# Shaping a minibinder against a bacterial ferredoxin domain

The target was a bacterial protein containing a (2Fe-2S) ferredoxin domain, a fold known for carrying an iron-sulfur cluster. The site spanned a helix, the strands beside it and nearby loops, offering a mix of nonpolar and charged side chains.

Target sequence: MSVQFCIGGCCTRAGAREAYEALLDSLKEAGALGKVSVVPVDCVDMCSDAPVLRQLPDRKWARRVSPAWAARLGRDLAKDRRAR

The starting binder, 94 residues long: GVSEDEAIRIAEDFNRAMHENVKTKKSAELMFKAMDEAAELFKKGDYKGIEKIYKEAGFDPKKGRAHTAMLAVYPSAMVNEFYKLHILQIVKNQ

The predicted pose of the binder on its target:
């Protein structure tokens, strides 16, 4: 499971840093920071929907990602991964 | 070119290598210096220098794959900044 997190200029101006940090923090709190790959990627031409991220392998985009939504995503992703 | 599936695997390999090699605030600081230096070497095409810099900073990649991942995900200062935020999170409670 990987999350591609857009950090291009428009996403950053729309709050991508805060949402990215919230995702990482929730993954760390759940012991999953390193079991779920979080990859910063440059602009993906979705500025009207910023901030955006994409989950892989299903390639489904999440749009207008808030820090609270990103934190919830991190907790949900951690439940899907076995901690061994 | 690199296929999208290969780029995804390379990014996952880089993420794993980052977590395996950055353990302390000191190693994080060394990695930050390496990332800045590697950016300048990348502009010059000095890929052996990049490999040496990361190895000296405690990043011990599998040959080829980790080197390729560093080249594939190292295109901009903003991407570098966000990788540094990730590294800071790794060592936050140390």
């Amino acid at each position: 499971m990987s999350v591609q997190f857009c950090i291009g200029g428009c996403c950053t101006r729309a709050g991508a840093r805060e949402a990215y940090e919230a995702l990482l923090d929730s993954l760390k709190e759940a012991g999953a920071l390193g079991k779920v790959s979080v990859v910063p990627v440059d602009c993906v031409d979705m500025c009207s929907d910023a901030p955006v991220l994409r989950q892989l392998p299903d390639r489904k985009w999440a749009r207008r990602v808030s820090p609270a939504w990103a934190a919830r995503l991190g907790r949900d992703l951690a439940k899907d991964r076995r901690a061994r | 070119g690199v296929s999208e599936d290969e780029a995804i695997r390379i990014a996952e390999d880089f993420n794993r290598a980052m977590h395996e090699n950055v353990k302390t605030k000191k190693s994080a600081e060394l990695m930050f210096k390496a990332m800045d230096e590697a950016a300048e070497l990348f502009k010059k095409g000095d890929y052996k220098g990049i490999e040496k810099i990361y190895k000296e900073a405690g990043f011990d990649p599998k040959k080829g794959r980790a080197h390729t991942a560093m080249l594939a995900v190292y295109p901009s200062a903003m991407v570098n900044e966000f990788y540094k935020l990730h590294i800071l999170q790794i060592v936050k409670n140390q």

The binder met the site mainly through helices 1 and 5. Each round made one or two substitutions in the running best and was compared with it. All structures and binding outcomes here came from prediction, and none was measured.

## Helices 1 and 2

Round 1 put isoleucine in place of the binder's Phe32 and was predicted to improve binding. Neither side chain at this helix 2 position kept steady contact with the target, so the interface offered no explanation. The variant became the running best.

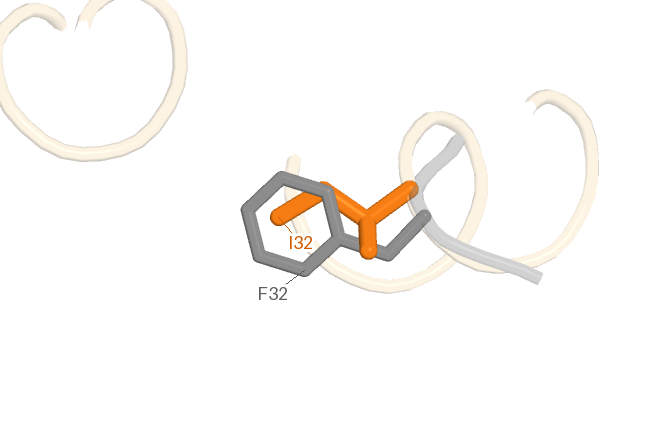
Isoleucine in place of Phe32, with the old side chain gray, the new one orange, and no target residues (blue in other close-ups) near enough to draw. These views use one predicted model apiece and draw its polar contacts as dashes; the discussion ignores those that don't recur across predictions.

Round 2, with glutamate in place of Asp5 on binder helix 1, scored level with the running best. Both acids formed a salt bridge with the target's Arg59, so the extra length apparently added little. Asp5 stayed.

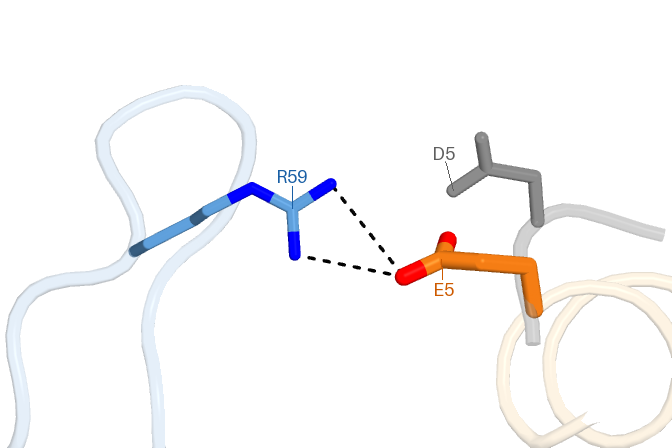
Glutamate in place of Asp5, beside the target's Arg59.

## Helix 5 and its flanking loops

Valine in place of the binder's Phe82, in round 3, was predicted to impair binding severely. From helix 5, the phenylalanine had rested against the target's Ile7, Arg17, Tyr20 and Pro40, while its backbone hydrogen-bonded to Tyr20. The model could not place the variant reliably, perhaps because valine was too small to fill that space. Phe82 was retained.

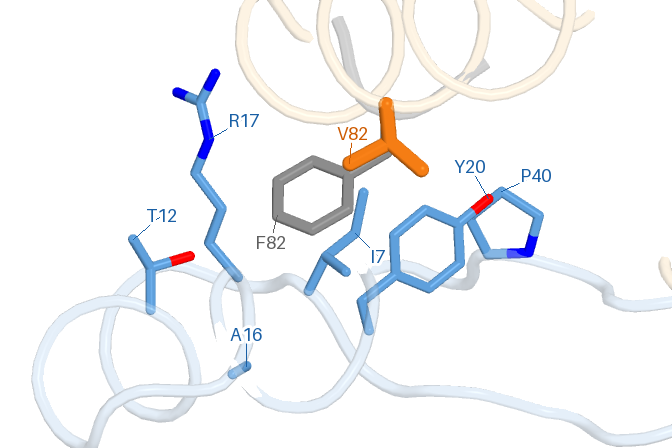
Valine in place of Phe82, among target residues including Ile7, Arg17, Tyr20 and Pro40.

In round 4, alanine in place of Lys92 left the binder far less likely to bind, by the model. This lysine, in the loop after helix 5, had formed a salt bridge with the target's Asp25. Without it no dependable binding arrangement emerged, suggesting that the charge pair helped secure this end of the binder. The lysine stayed.

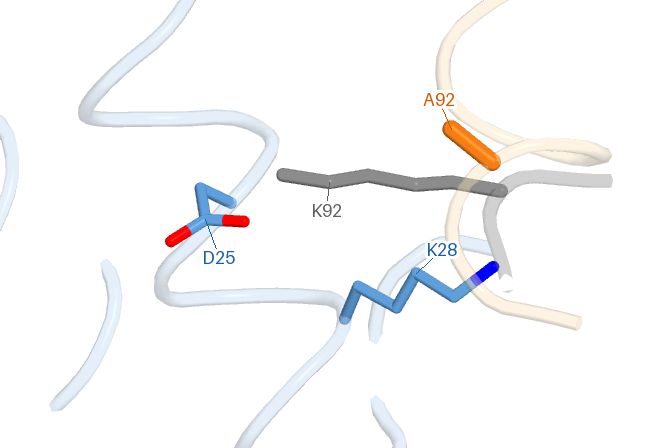
Alanine in place of Lys92, laid onto the earlier design's pose near the target's Asp25 and Lys28.

Round 5 tried tyrosine in place of Gln89 on binder helix 5, with no real change in predicted binding. Glutamine had touched the target's Leu24, Asp25, Lys28 and Leu33 and hydrogen-bonded to Asp25. Tyrosine gave up that bond and lay against Glu21, Leu24 and Asp25, keeping the backbone hydrogen bond to Lys28. The trade appeared even, and Gln89 remained.

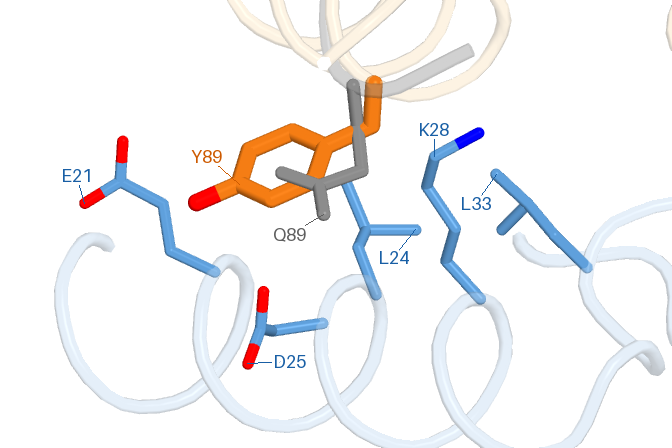
Tyrosine in place of Gln89, with the target's Glu21, Leu24, Asp25, Lys28 and Leu33.

Arginine in place of Ser76, in the binder loop before helix 5, performed about the same in silico in round 6. Serine had hydrogen-bonded to the target's Asp42, whereas arginine, despite its complementary charge, found no lasting partner. The serine's bond therefore seemed dispensable, though the running best went unchanged.

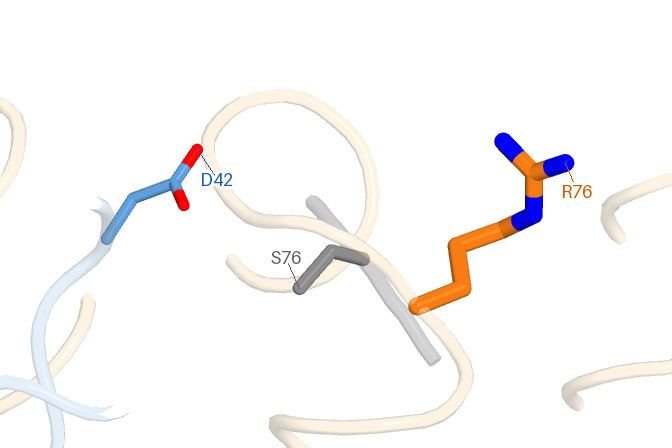
Arginine in place of Ser76, near the target's Asp42.

Round 7 combined alanine in place of the binder's Met31 with arginine in place of Gln89, and scored far below the running best. Met31, on helix 2, had no steady target contact, while Gln89 had sat against the target's helix. The variant's placement was too uncertain to interpret. Arginine might have repelled the target's Lys28, or losing methionine might have loosened the binder's fold. Both substitutions were dropped.

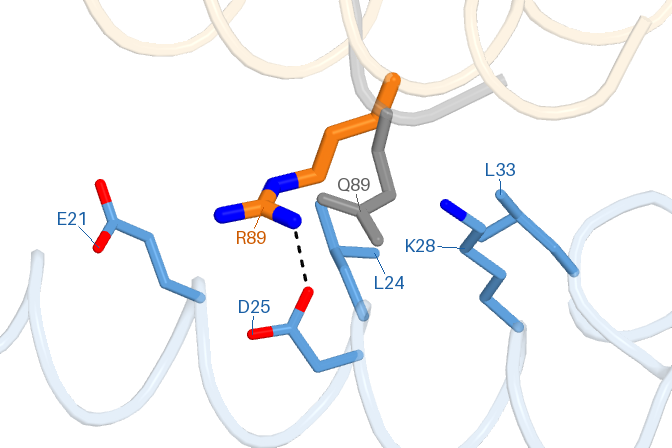
Arginine in place of Gln89, with target residues including Asp25 and Lys28.

## Helix 4 and the end of helix 5

With leucine in place of Lys63 on binder helix 4, round 8 outperformed the running best in silico. Neither residue engaged the target consistently, leaving the gain unexplained by contacts. Leu63 was carried forward.

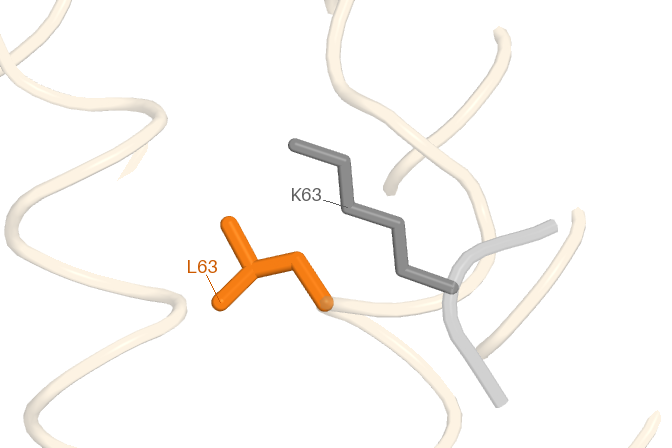
Leucine in place of Lys63, with the old binder laid onto the new pose and no target residue close enough to draw.

Round 9 placed threonine in place of the binder's Ile90 and was predicted to impair binding sharply. Position 90 kept its backbone hydrogen bond to the target's Lys28, but neighboring Gln89 lost its own. Threonine, more polar and less suited to helices, may have unsettled the end of helix 5. Ile90 was kept.

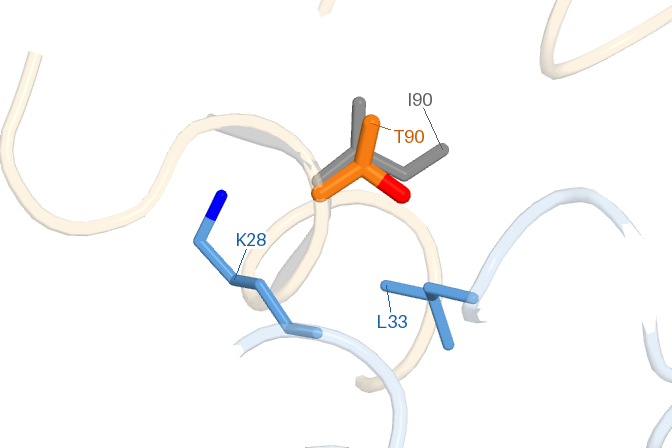
Threonine in place of Ile90, near the target's Lys28 and Leu33.

## Where helices 1 and 5 met the target

Round 10 paired proline in place of Ile8 with phenylalanine in place of Ala11, both on binder helix 1, and scored about even with the running best. Isoleucine had leaned on the target's Leu56, but proline only grazed Gln4 and Val39. Phenylalanine extended alanine's contact with Val39 to Pro40.

Elsewhere, the binder's Asn15 gained a hydrogen bond to the target's Ser37, while salt bridges from Glu4 to the target's Arg54 and from Asp5 to its Arg59 disappeared. Gains and losses may have cancelled, and neither substitution was adopted.

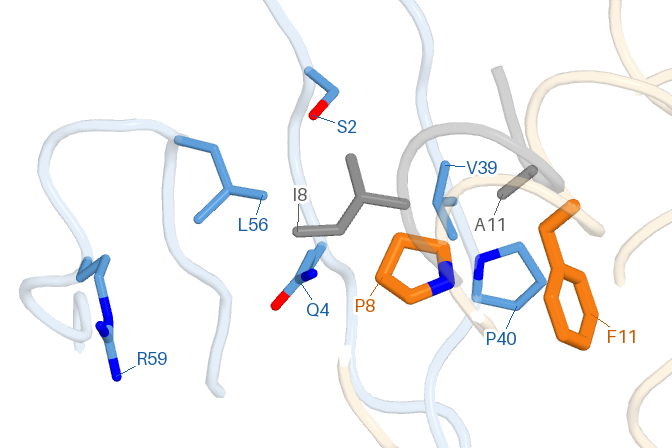
Proline in place of Ile8 and phenylalanine in place of Ala11, with target residues including Gln4, Val39, Pro40 and Leu56.

In round 11, glycine in place of Val79 on binder helix 5 underperformed by a wide margin in silico. Valine had nestled against the target's Pro40, and glycine lost that contact. The binder shifted, pulling its Ala11 off the target's Val39 and its His19 off Leu33 and Gly34, and new contacts elsewhere did not compensate. Valine probably helped seat the binder, and it stayed.

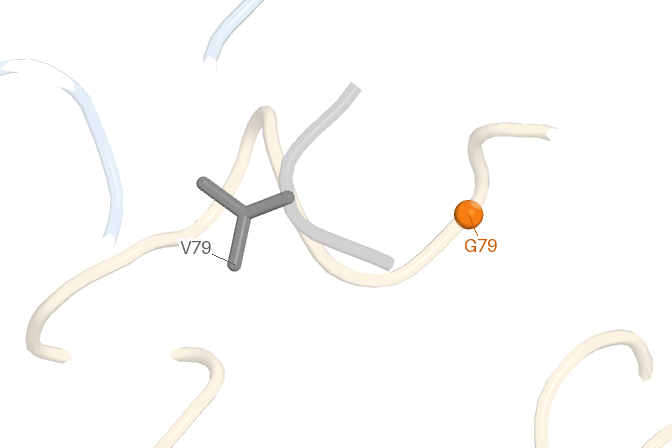
Glycine in place of Val79, with the old binder laid onto the new pose and no target residue within drawing range.

Round 12 brought glycine in place of the binder's Asn15 and tyrosine in place of Leu85, making it less likely to bind, by the model. Glycine lost asparagine's light touch on the target's Ser37, Val38 and Val39. Leucine had lain against the target's Arg17 and Tyr20, whereas tyrosine turned toward Glu21 and Leu24 and hydrogen-bonded to Asp25. The binder's Gln89 lost its own bond to Asp25. Either that rearrangement or a more flexible helix 1 could have been responsible, and the pair was discarded.

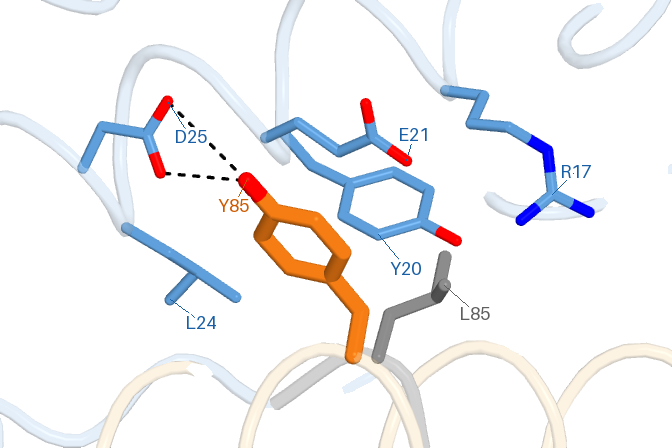
Tyrosine in place of Leu85, with the target's Arg17, Tyr20, Glu21, Leu24 and Asp25.

Arginine in place of the binder's Ala11 and phenylalanine in place of Leu85 left predicted binding essentially unchanged in round 13. Arginine kept the contact with the target's Val39 and added Val41, while phenylalanine kept Arg17 and Tyr20 and added Ile7. The binder's Glu81 gained a salt bridge to Arg17, but its Phe82 lost contact with Arg17 and the backbone bond to Tyr20. The added bulk seemed merely to redistribute contacts, so the running best stood.

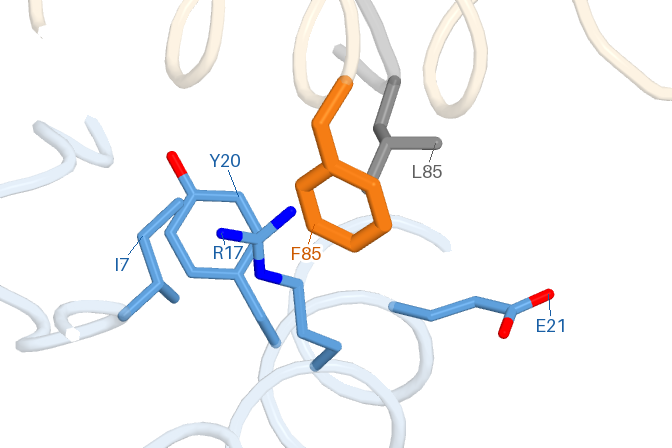
Phenylalanine in place of Leu85, with the target's Ile7, Arg17, Tyr20 and Glu21.

## The edges of the interface

Round 14, with aspartate in place of the binder's Glu4 and glutamate in place of Gln89, scored above the running best. The shorter acid on helix 1 lost the salt bridges to the target's Arg54 and Arg59. Glu89 preserved glutamine's packing and backbone bond to the target's Lys28, but exchanged the hydrogen bond to Asp25 for a close approach of like charges. These contacts did not explain the gain, and neither substitution could be credited alone. Both were carried forward.

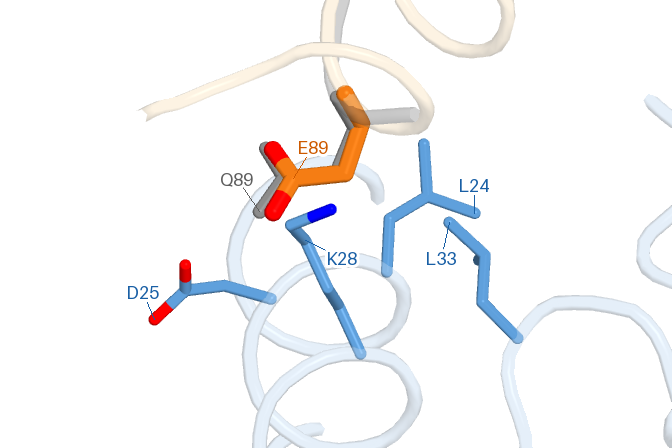
Glutamate in place of Gln89, with the target's Leu24, Asp25, Lys28 and Leu33.

Round 15 introduced alanine in place of Glu12 and phenylalanine in place of His19 on binder helix 1, and was predicted to impair binding greatly. Alanine lost glutamate's hydrogen bond to the target's Ser2 and only brushed the strands. Histidine had touched the target's Leu33 and Gly34, but phenylalanine reached only Gly34. Either loss might have loosened the helix's hold, and both original residues stayed.

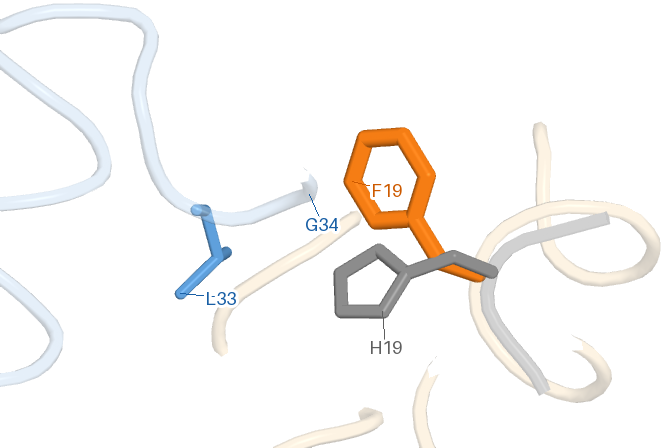
Phenylalanine in place of His19, beside the target's Leu33 and Gly34.

In round 16, methionine in place of the binder's Ile8 and tyrosine in place of Ser76 made it more likely to bind, by the model. Flexible methionine kept isoleucine's contacts with the target's Gln4 and Leu56 and also reached Val39. Tyrosine gave up the hydrogen bond to the target's Asp42 but spread across Ile7, Gly8 and Asp42. Broader packing at either position could have helped, and both entered the running best.

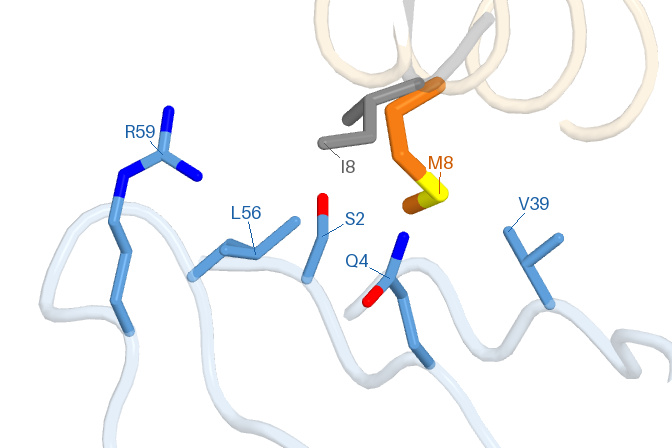
Methionine in place of Ile8, with target residues including Gln4, Val39 and Leu56.

Glutamate in place of the binder's Met8 scored far below the running best in round 17. It hydrogen-bonded to the target's Ser2 and still touched Leu56, but lost Gln4 and Val39. The binder's Asn15 also lost a hydrogen bond to the backbone of the target's Val38, and its Val79 left Val41. A charge was probably costly on this partly nonpolar patch, so Met8 remained.

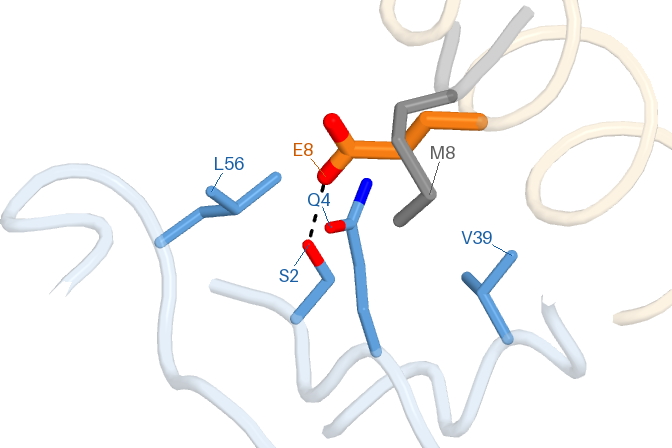
Glutamate in place of Met8, with the target's Ser2, Gln4, Val39 and Leu56.

Round 18, with asparagine in place of the binder's Glu12 and isoleucine in place of His19, underperformed heavily in silico. Asparagine kept a hydrogen bond to the target's Ser2 and added one to Ser37. Isoleucine touched only Gly34, losing histidine's packing and hydrogen bond to the target's Leu33 backbone. The binder's Val79 also moved from the target's Pro40 and Val41 to Ile7. As in round 15, the lost Leu33 contact was a plausible cause, but His19 was never changed alone. Neither substitution was kept.

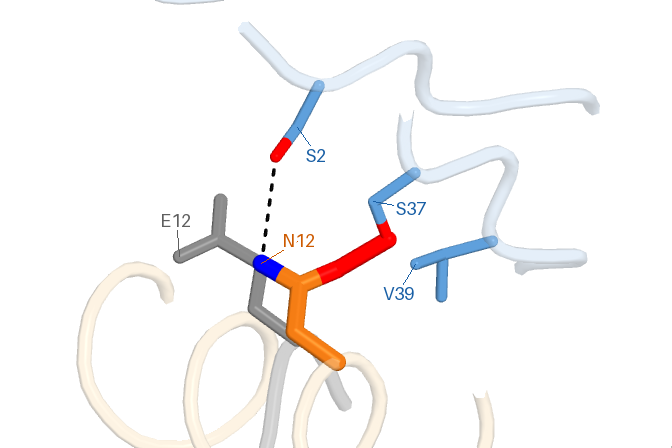
Asparagine in place of Glu12, with the target's Ser2, Ser37 and Val39.

## What the target wanted from a binder

The best design overall came from round 16 and carried Asp4, Met8, Ile32, Leu63, Tyr76 and Glu89. It scored far above the starting binder, with a confidently predicted interface.

Its sequence: GVSDDEAMRIAEDFNRAMHENVKTKKSAELMIKAMDEAAELFKKGDYKGIEKIYKEAGFDPKLGRAHTAMLAVYPYAMVNEFYKLHILEIVKNQ

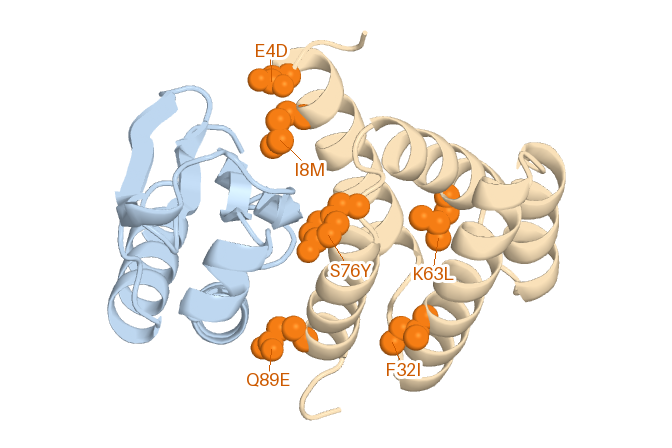
The final complex, with the target pale blue, the binder pale orange and side chains that differ from the start as orange spheres.

The predictions favored a nonpolar center on binder helix 5: a large ring at 82 among the target's Ile7, Arg17, Tyr20 and Pro40, and valine at 79 against Pro40 and Val41. At that helix's end, they favored a hydrophobic Ile90, backbone hydrogen bonds to the target's Lys28, and a positive Lys92 opposite its Asp25.

On binder helix 1, they favored an uncharged, nonpolar residue at 8, with hydrogen-bonding Glu12 and His19 kept together against the target's Ser2 and Leu33. Tyr76 was favored alongside Met8, and Glu89 alongside Asp4, while Ile32 and Leu63 helped without touching the target steadily.

The changes to avoid, by the model, were shrinking binder positions 79 or 82, removing the charge at 92, and placing threonine at 90 or an acid at 8.